User: The target is a nuclear transport factor 2 family protein from Cellvibrionaceae: MTPQALVELVTSFYHLFESGNAEAAADLLSEDIEWHNPMPEQIPFGGEYRGRAAVIAYWTELMAALEMGPMEVDQMVAQDDTVVVVGRESSTARSTGKEYQIHWVHLYKITDGKIVYVREYNHTAAMLQAFV
The starting binder is a nanobody: QVQLQESGGGLVQAGGSLRLSCKASGIILDILSVTWYRQAPGKERELVALILKSGYIITVDSVKGRFTISRDNVQNTVYLEMNNLKPEDTAVYYCNAWDQEEFEDYWGQGTQVTVSS
Where do they meet?

Reply: Every structure and binding outcome here is computed rather than measured. Numbering runs sequentially along each chain, without an antibody scheme.

The site centers on the target's N-terminal helix. In the binder's CDR2, L52 rests on target E8 and L9, K53 and S54 hydrogen-bond to E8, and Y56 reaches M1 and G113. In CDR3, W98, Q100 and D105 cover target T11 and H15. The binder's framework touches target A24 and D27. This design is the first template, and any mutant that improves on the template replaces it.

User: Does Y56Q give better affinity than the template?

Reply: No, far poorer predicted affinity. The binder's tyrosine lies against target M1 and G113 and hydrogen-bonds to the G113 backbone, whereas glutamine only grazes that area. The binder shifts, gaining contacts with target N21 and L16 but losing L52's hold on E8 and L9. A flexible amide probably cannot replace the broad ring as an anchor.

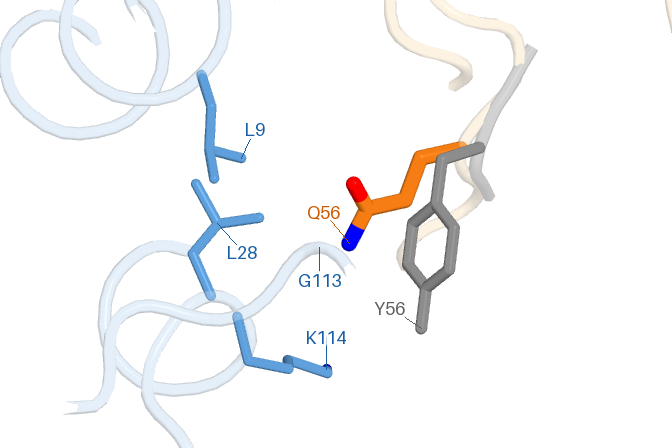
Y56Q near target L9, L28, G113 and K114, with the old binder laid onto the new pose, the old side chain gray, the new one orange and target residues blue. Each close-up shows one of several predicted models, with close polar atoms joined by dashes; the description keeps to bonds found in a majority of the models.

User: Does L52G make it a weaker binder?

Reply: Yes, much weaker in the prediction, with no reliable pose. Glycine removes the side chain that covers target E8 and L9, which likely costs hydrophobic contact and loosens CDR2.

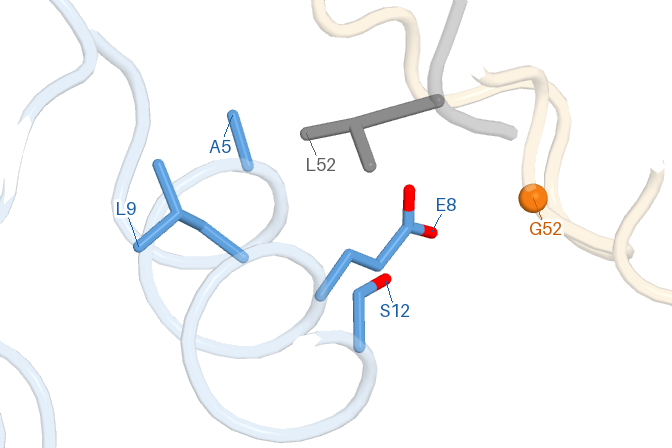
L52G with target A5, E8, L9 and S12.

User: Is L52M worth synthesizing for tighter binding?

Reply: No, it is predicted to bind far worse, and its placement is uncertain. Methionine is also hydrophobic, so the fit against target E8 and L9 seems to depend on leucine's branched shape as well.

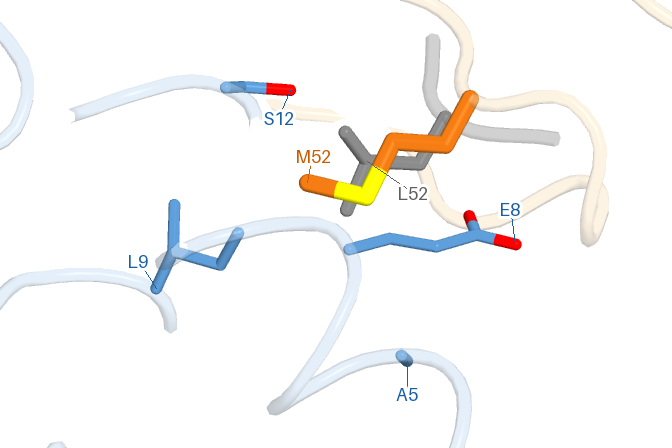
L52M beside target A5, E8, L9 and S12.

User: Does S33T improve affinity?

Reply: Yes, predicted affinity is better, and this mutant becomes the template. Either residue at this CDR1 position only brushes target S12, but binder I58 now packs against target L9, and binder D105 against H15. Threonine keeps the hydroxyl and adds a methyl, which may steady the neighboring loops.

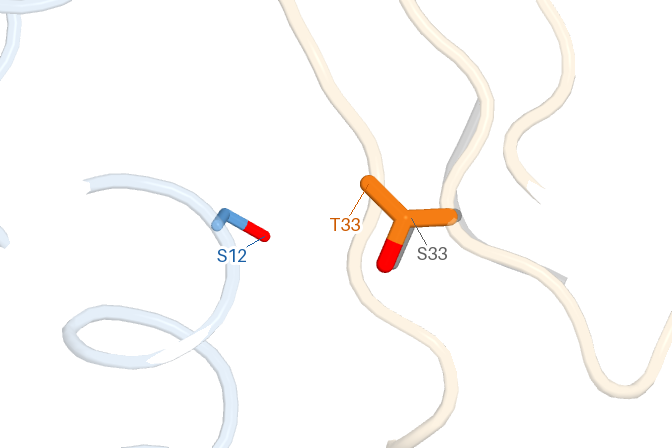
S33T next to target S12.

User: Might Y56F/D105N weaken binding?

Reply: Yes, predicted binding is far weaker, without a dependable pose. Phenylalanine keeps the ring but lacks the hydroxyl suited to bonding with the target's G113 backbone. Asparagine removes the charge from a residue that hydrogen-bonds to target H15. This mutant alone cannot separate the two effects.

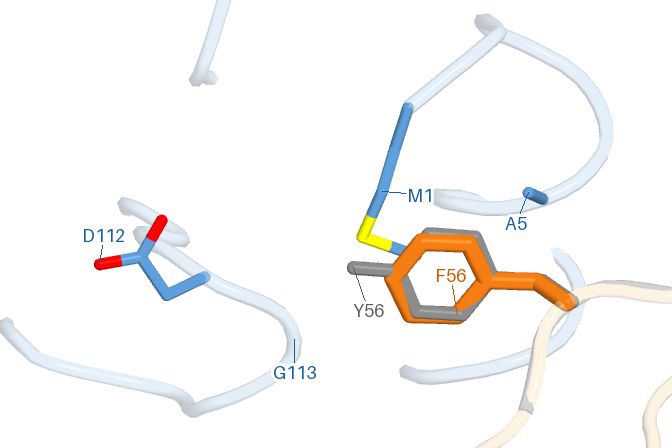
Y56F with target M1, A5, D112 and G113.

User: Is S54D worth making?

Reply: No, it is expected to bind much worse. The binder's serine hydrogen-bonds to target E8 through both side chain and backbone. Aspartate gives up those bonds and puts a negative charge beside that glutamate. It gains a hydrogen bond to target T2, and binder D61 forms a salt bridge with target R52, but these apparently cannot offset the loss and the repulsion.

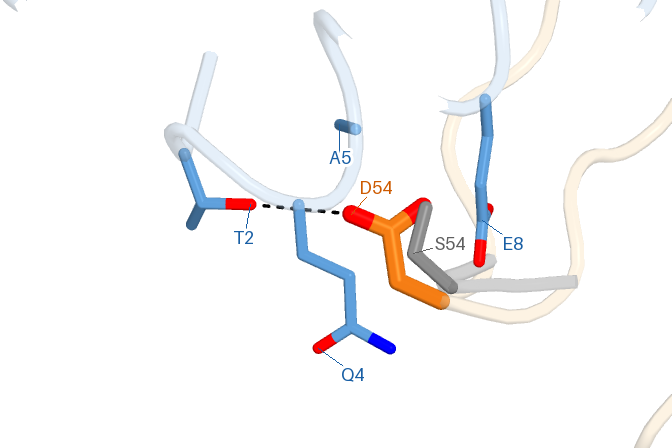
S54D among target T2, Q4, A5 and E8.

User: Does K53H give better affinity?

Reply: No, far poorer computed affinity. Histidine keeps lysine's backbone bond to target E8 and adds hydrogen bonds to Q4 and E8, while lysine's packing on E8 and binder D105's on H15 disappear. The contacts do not readily explain so large a drop.

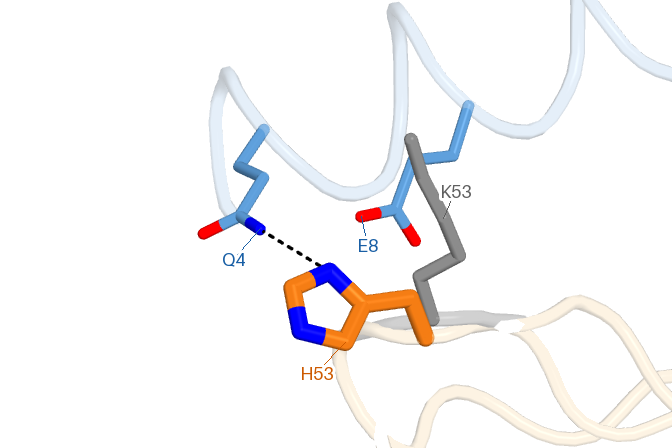
K53H with target Q4 and E8.

User: Is L50Y/W98T a weaker binder?

Reply: Yes, far weaker by prediction, and no clear pose emerges. Binder L50 hardly reaches target L28, and tyrosine adds bulk there. Threonine is much smaller than the tryptophan covering target T11 and H15. Crowding, lost coverage or both could be responsible.

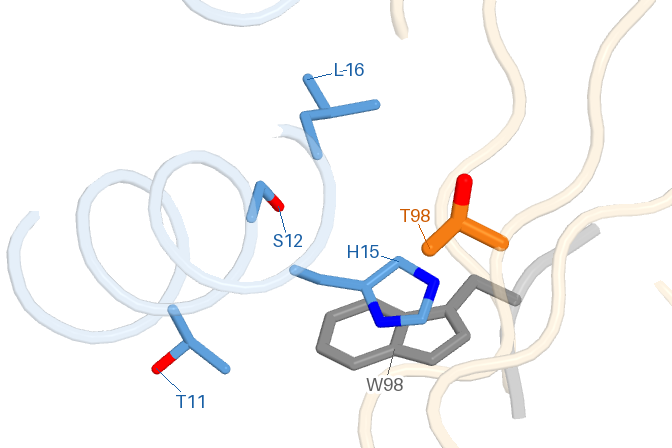
W98T with target T11, S12, H15 and L16.

User: Is D105N on its own worth synthesizing?

Reply: No, predicted binding is far worse, again with no trustworthy pose. Asparagine is about the size of aspartate, so the charged carboxylate, a stronger hydrogen-bond acceptor, probably matters to target H15. This substitution could account for the Y56F/D105N result by itself, leaving the effect of Y56F unknown.

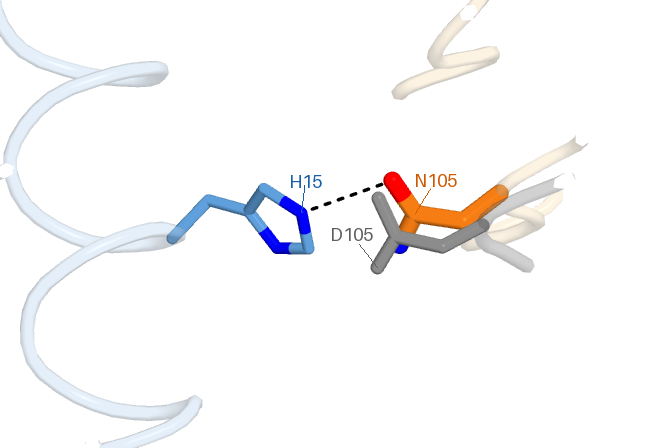
D105N beside target H15.

User: Does D30S/T59D improve on the template's affinity?

Reply: Yes, modelled affinity is better, and both substitutions pass into the template. Binder position 30 makes no lasting target contact before or after. Binder T59 only skims target K114, whereas D59 hydrogen-bonds to it through its own backbone. Binder I58 gains contact with target G113, and the D61 salt bridge to target R52 appears, while packing on target Q4, D27 and H15 is reduced. A negative charge may suit the vicinity of K114, but neither substitution can be credited separately.

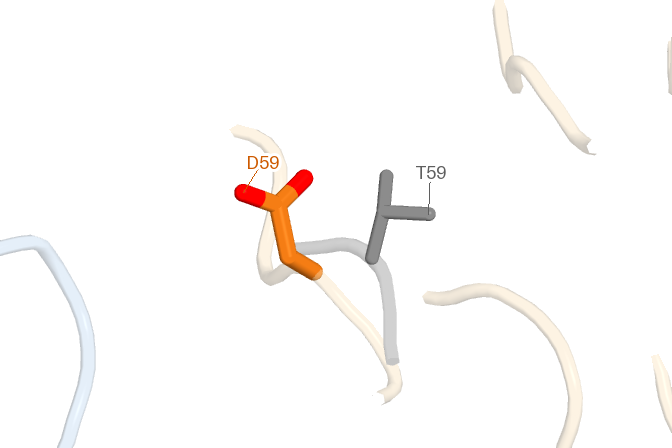
T59D, with no target residue near enough to be drawn.

User: Would I58R weaken binding?

Reply: Yes, it is predicted to be much weaker, with no settled pose. The binder's isoleucine nestles against target L9 and G113. Arginine brings a long, charged side chain to that nonpolar contact, near positively charged K114, so both size and charge probably fit poorly.

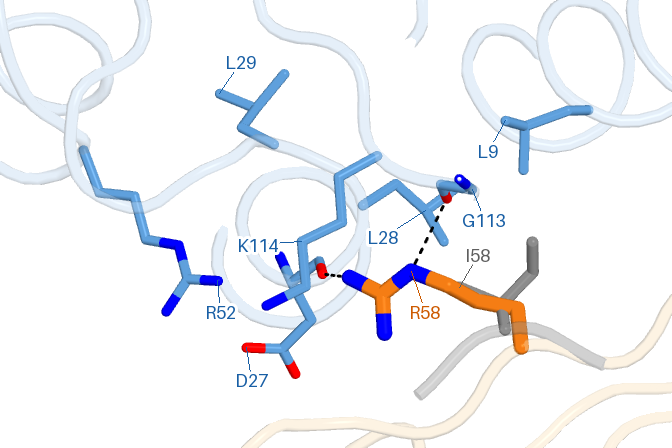
I58R with target L9, D27, L28, L29, R52, G113 and K114.

User: Is K53P worth making for tighter binding?

Reply: Yes, likely worth it: predicted binding improves, and it becomes the template. Proline has no backbone NH and loses lysine's backbone bond to target E8, but still packs against that residue. Elsewhere, binder T33 now hydrogen-bonds to target S12, and binder W98 to H15. Proline may fix CDR2 in a favorable shape. Together with K53H, this suggests that packing and loop geometry matter more here than hydrogen bonds.

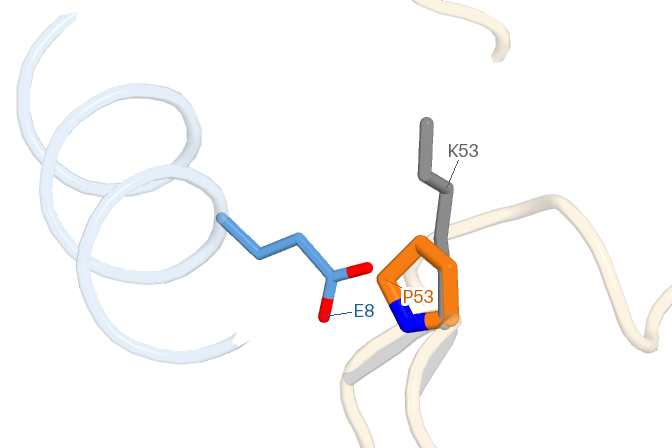
K53P against target E8.

User: Does L52E/S54Y give better affinity?

Reply: No, far poorer predicted affinity, and the pose is uncertain. Glutamate replaces the binder's leucine on target L9 and brings a like charge toward E8. Tyrosine puts a large ring where a small serine fits against target A5 and bonds to E8. Either could be disruptive.

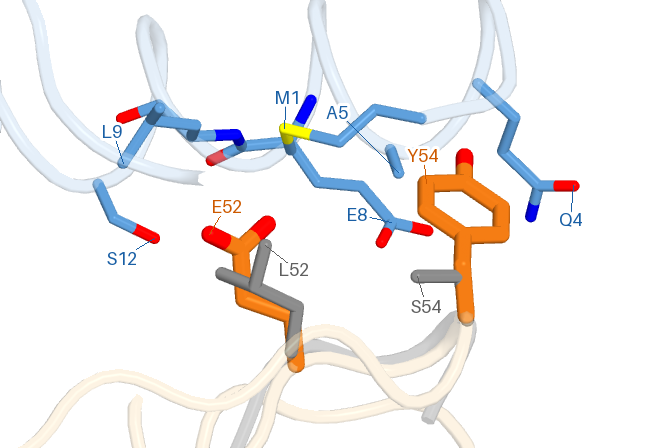
L52E/S54Y laid onto the earlier design's pose, with target M1, Q4, A5, E8, L9 and S12.

User: Does T33E make the binder weaker?

Reply: Yes, much weaker in the model. Threonine's hydrogen bond to target S12 is gone, and the binder adopts a different pose in which the glutamate bonds to target H123. Since serine and threonine both suit the original pose, the space near S12 probably calls for a small, neutral residue.

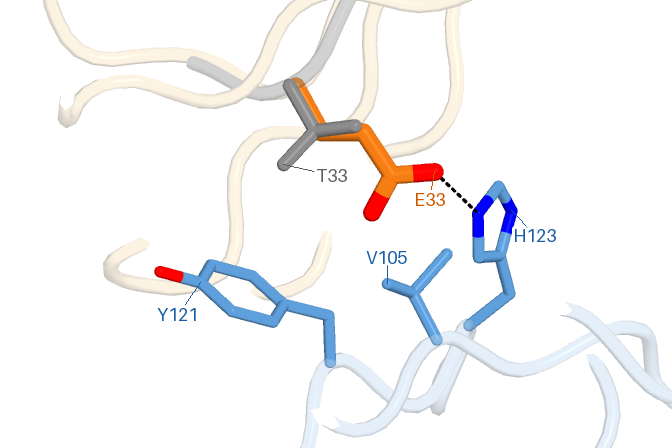
T33E near target V105, Y121 and H123, with the old binder laid onto the new pose.

User: Is L52G worth synthesizing on the current template?

Reply: No, it is again predicted to bind far worse. This time there is a pose, in which glycine loses target L9 and scarcely meets E8. Binder Y56 moves from target G113 to L9, and binder T33 loses its bond to S12. Small gains at target Q4 and L28 do not appear to compensate, so leucine likely helps position its neighbors too.

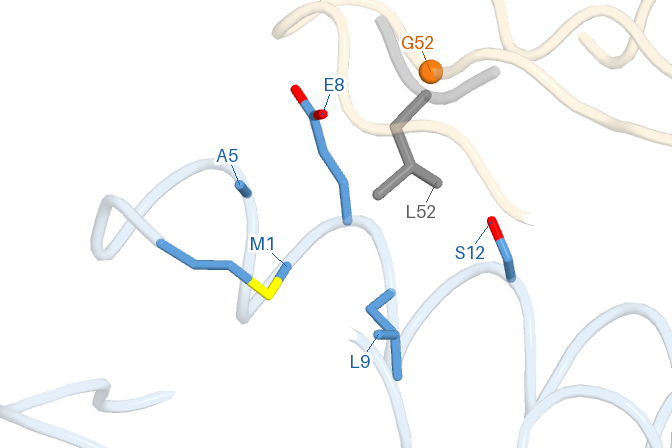
L52G with target M1, A5, E8, L9 and S12.

User: Which design is best overall?

Reply: The D30S/S33T/K53P/T59D mutant, which has a confidently modelled interface and is predicted to bind far better than the start: QVQLQESGGGLVQAGGSLRLSCKASGIILSILTVTWYRQAPGKERELVALILPSGYIIDVDSVKGRFTISRDNVQNTVYLEMNNLKPEDTAVYYCNAWDQEEFEDYWGQGTQVTVSS

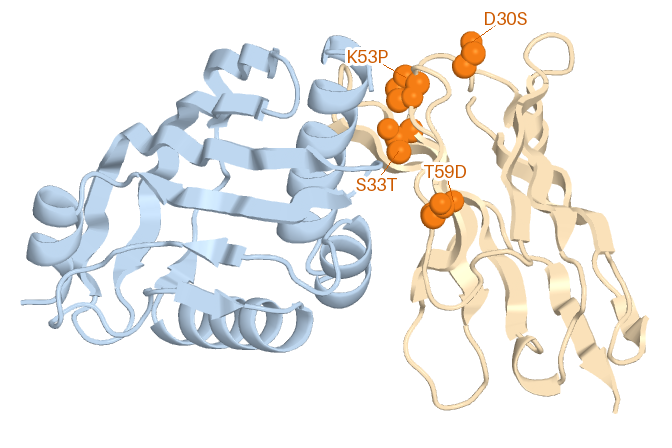
The whole final complex, with the target pale blue, the binder pale orange and side chains that differ from the start as orange spheres.

User: What does this target want from a binder?

Reply: The predictions favor a CDR2 fitted closely to the target's N-terminal helix and the loop around G113. That means branched hydrophobic residues at binder 52 and 58 against target L9, proline at 53 against E8, a small neutral hydrogen-bond donor at 54, and tyrosine at 56 reaching G113.

Farther along the helix, they favor threonine at binder 33 for target S12 and a carboxylate at 105 for H15. Binder W98 covers target T11 and H15, and binder D59 meets K114, though neither has been varied alone and D59 comes paired with S30.

They disfavor negative charge beside target E8, long charged side chains at binder 33 or 58, histidine at 53, and even conservative changes such as L52M and D105N. A new hydrogen bond is no guarantee of better predicted binding when it comes at the expense of the existing fit.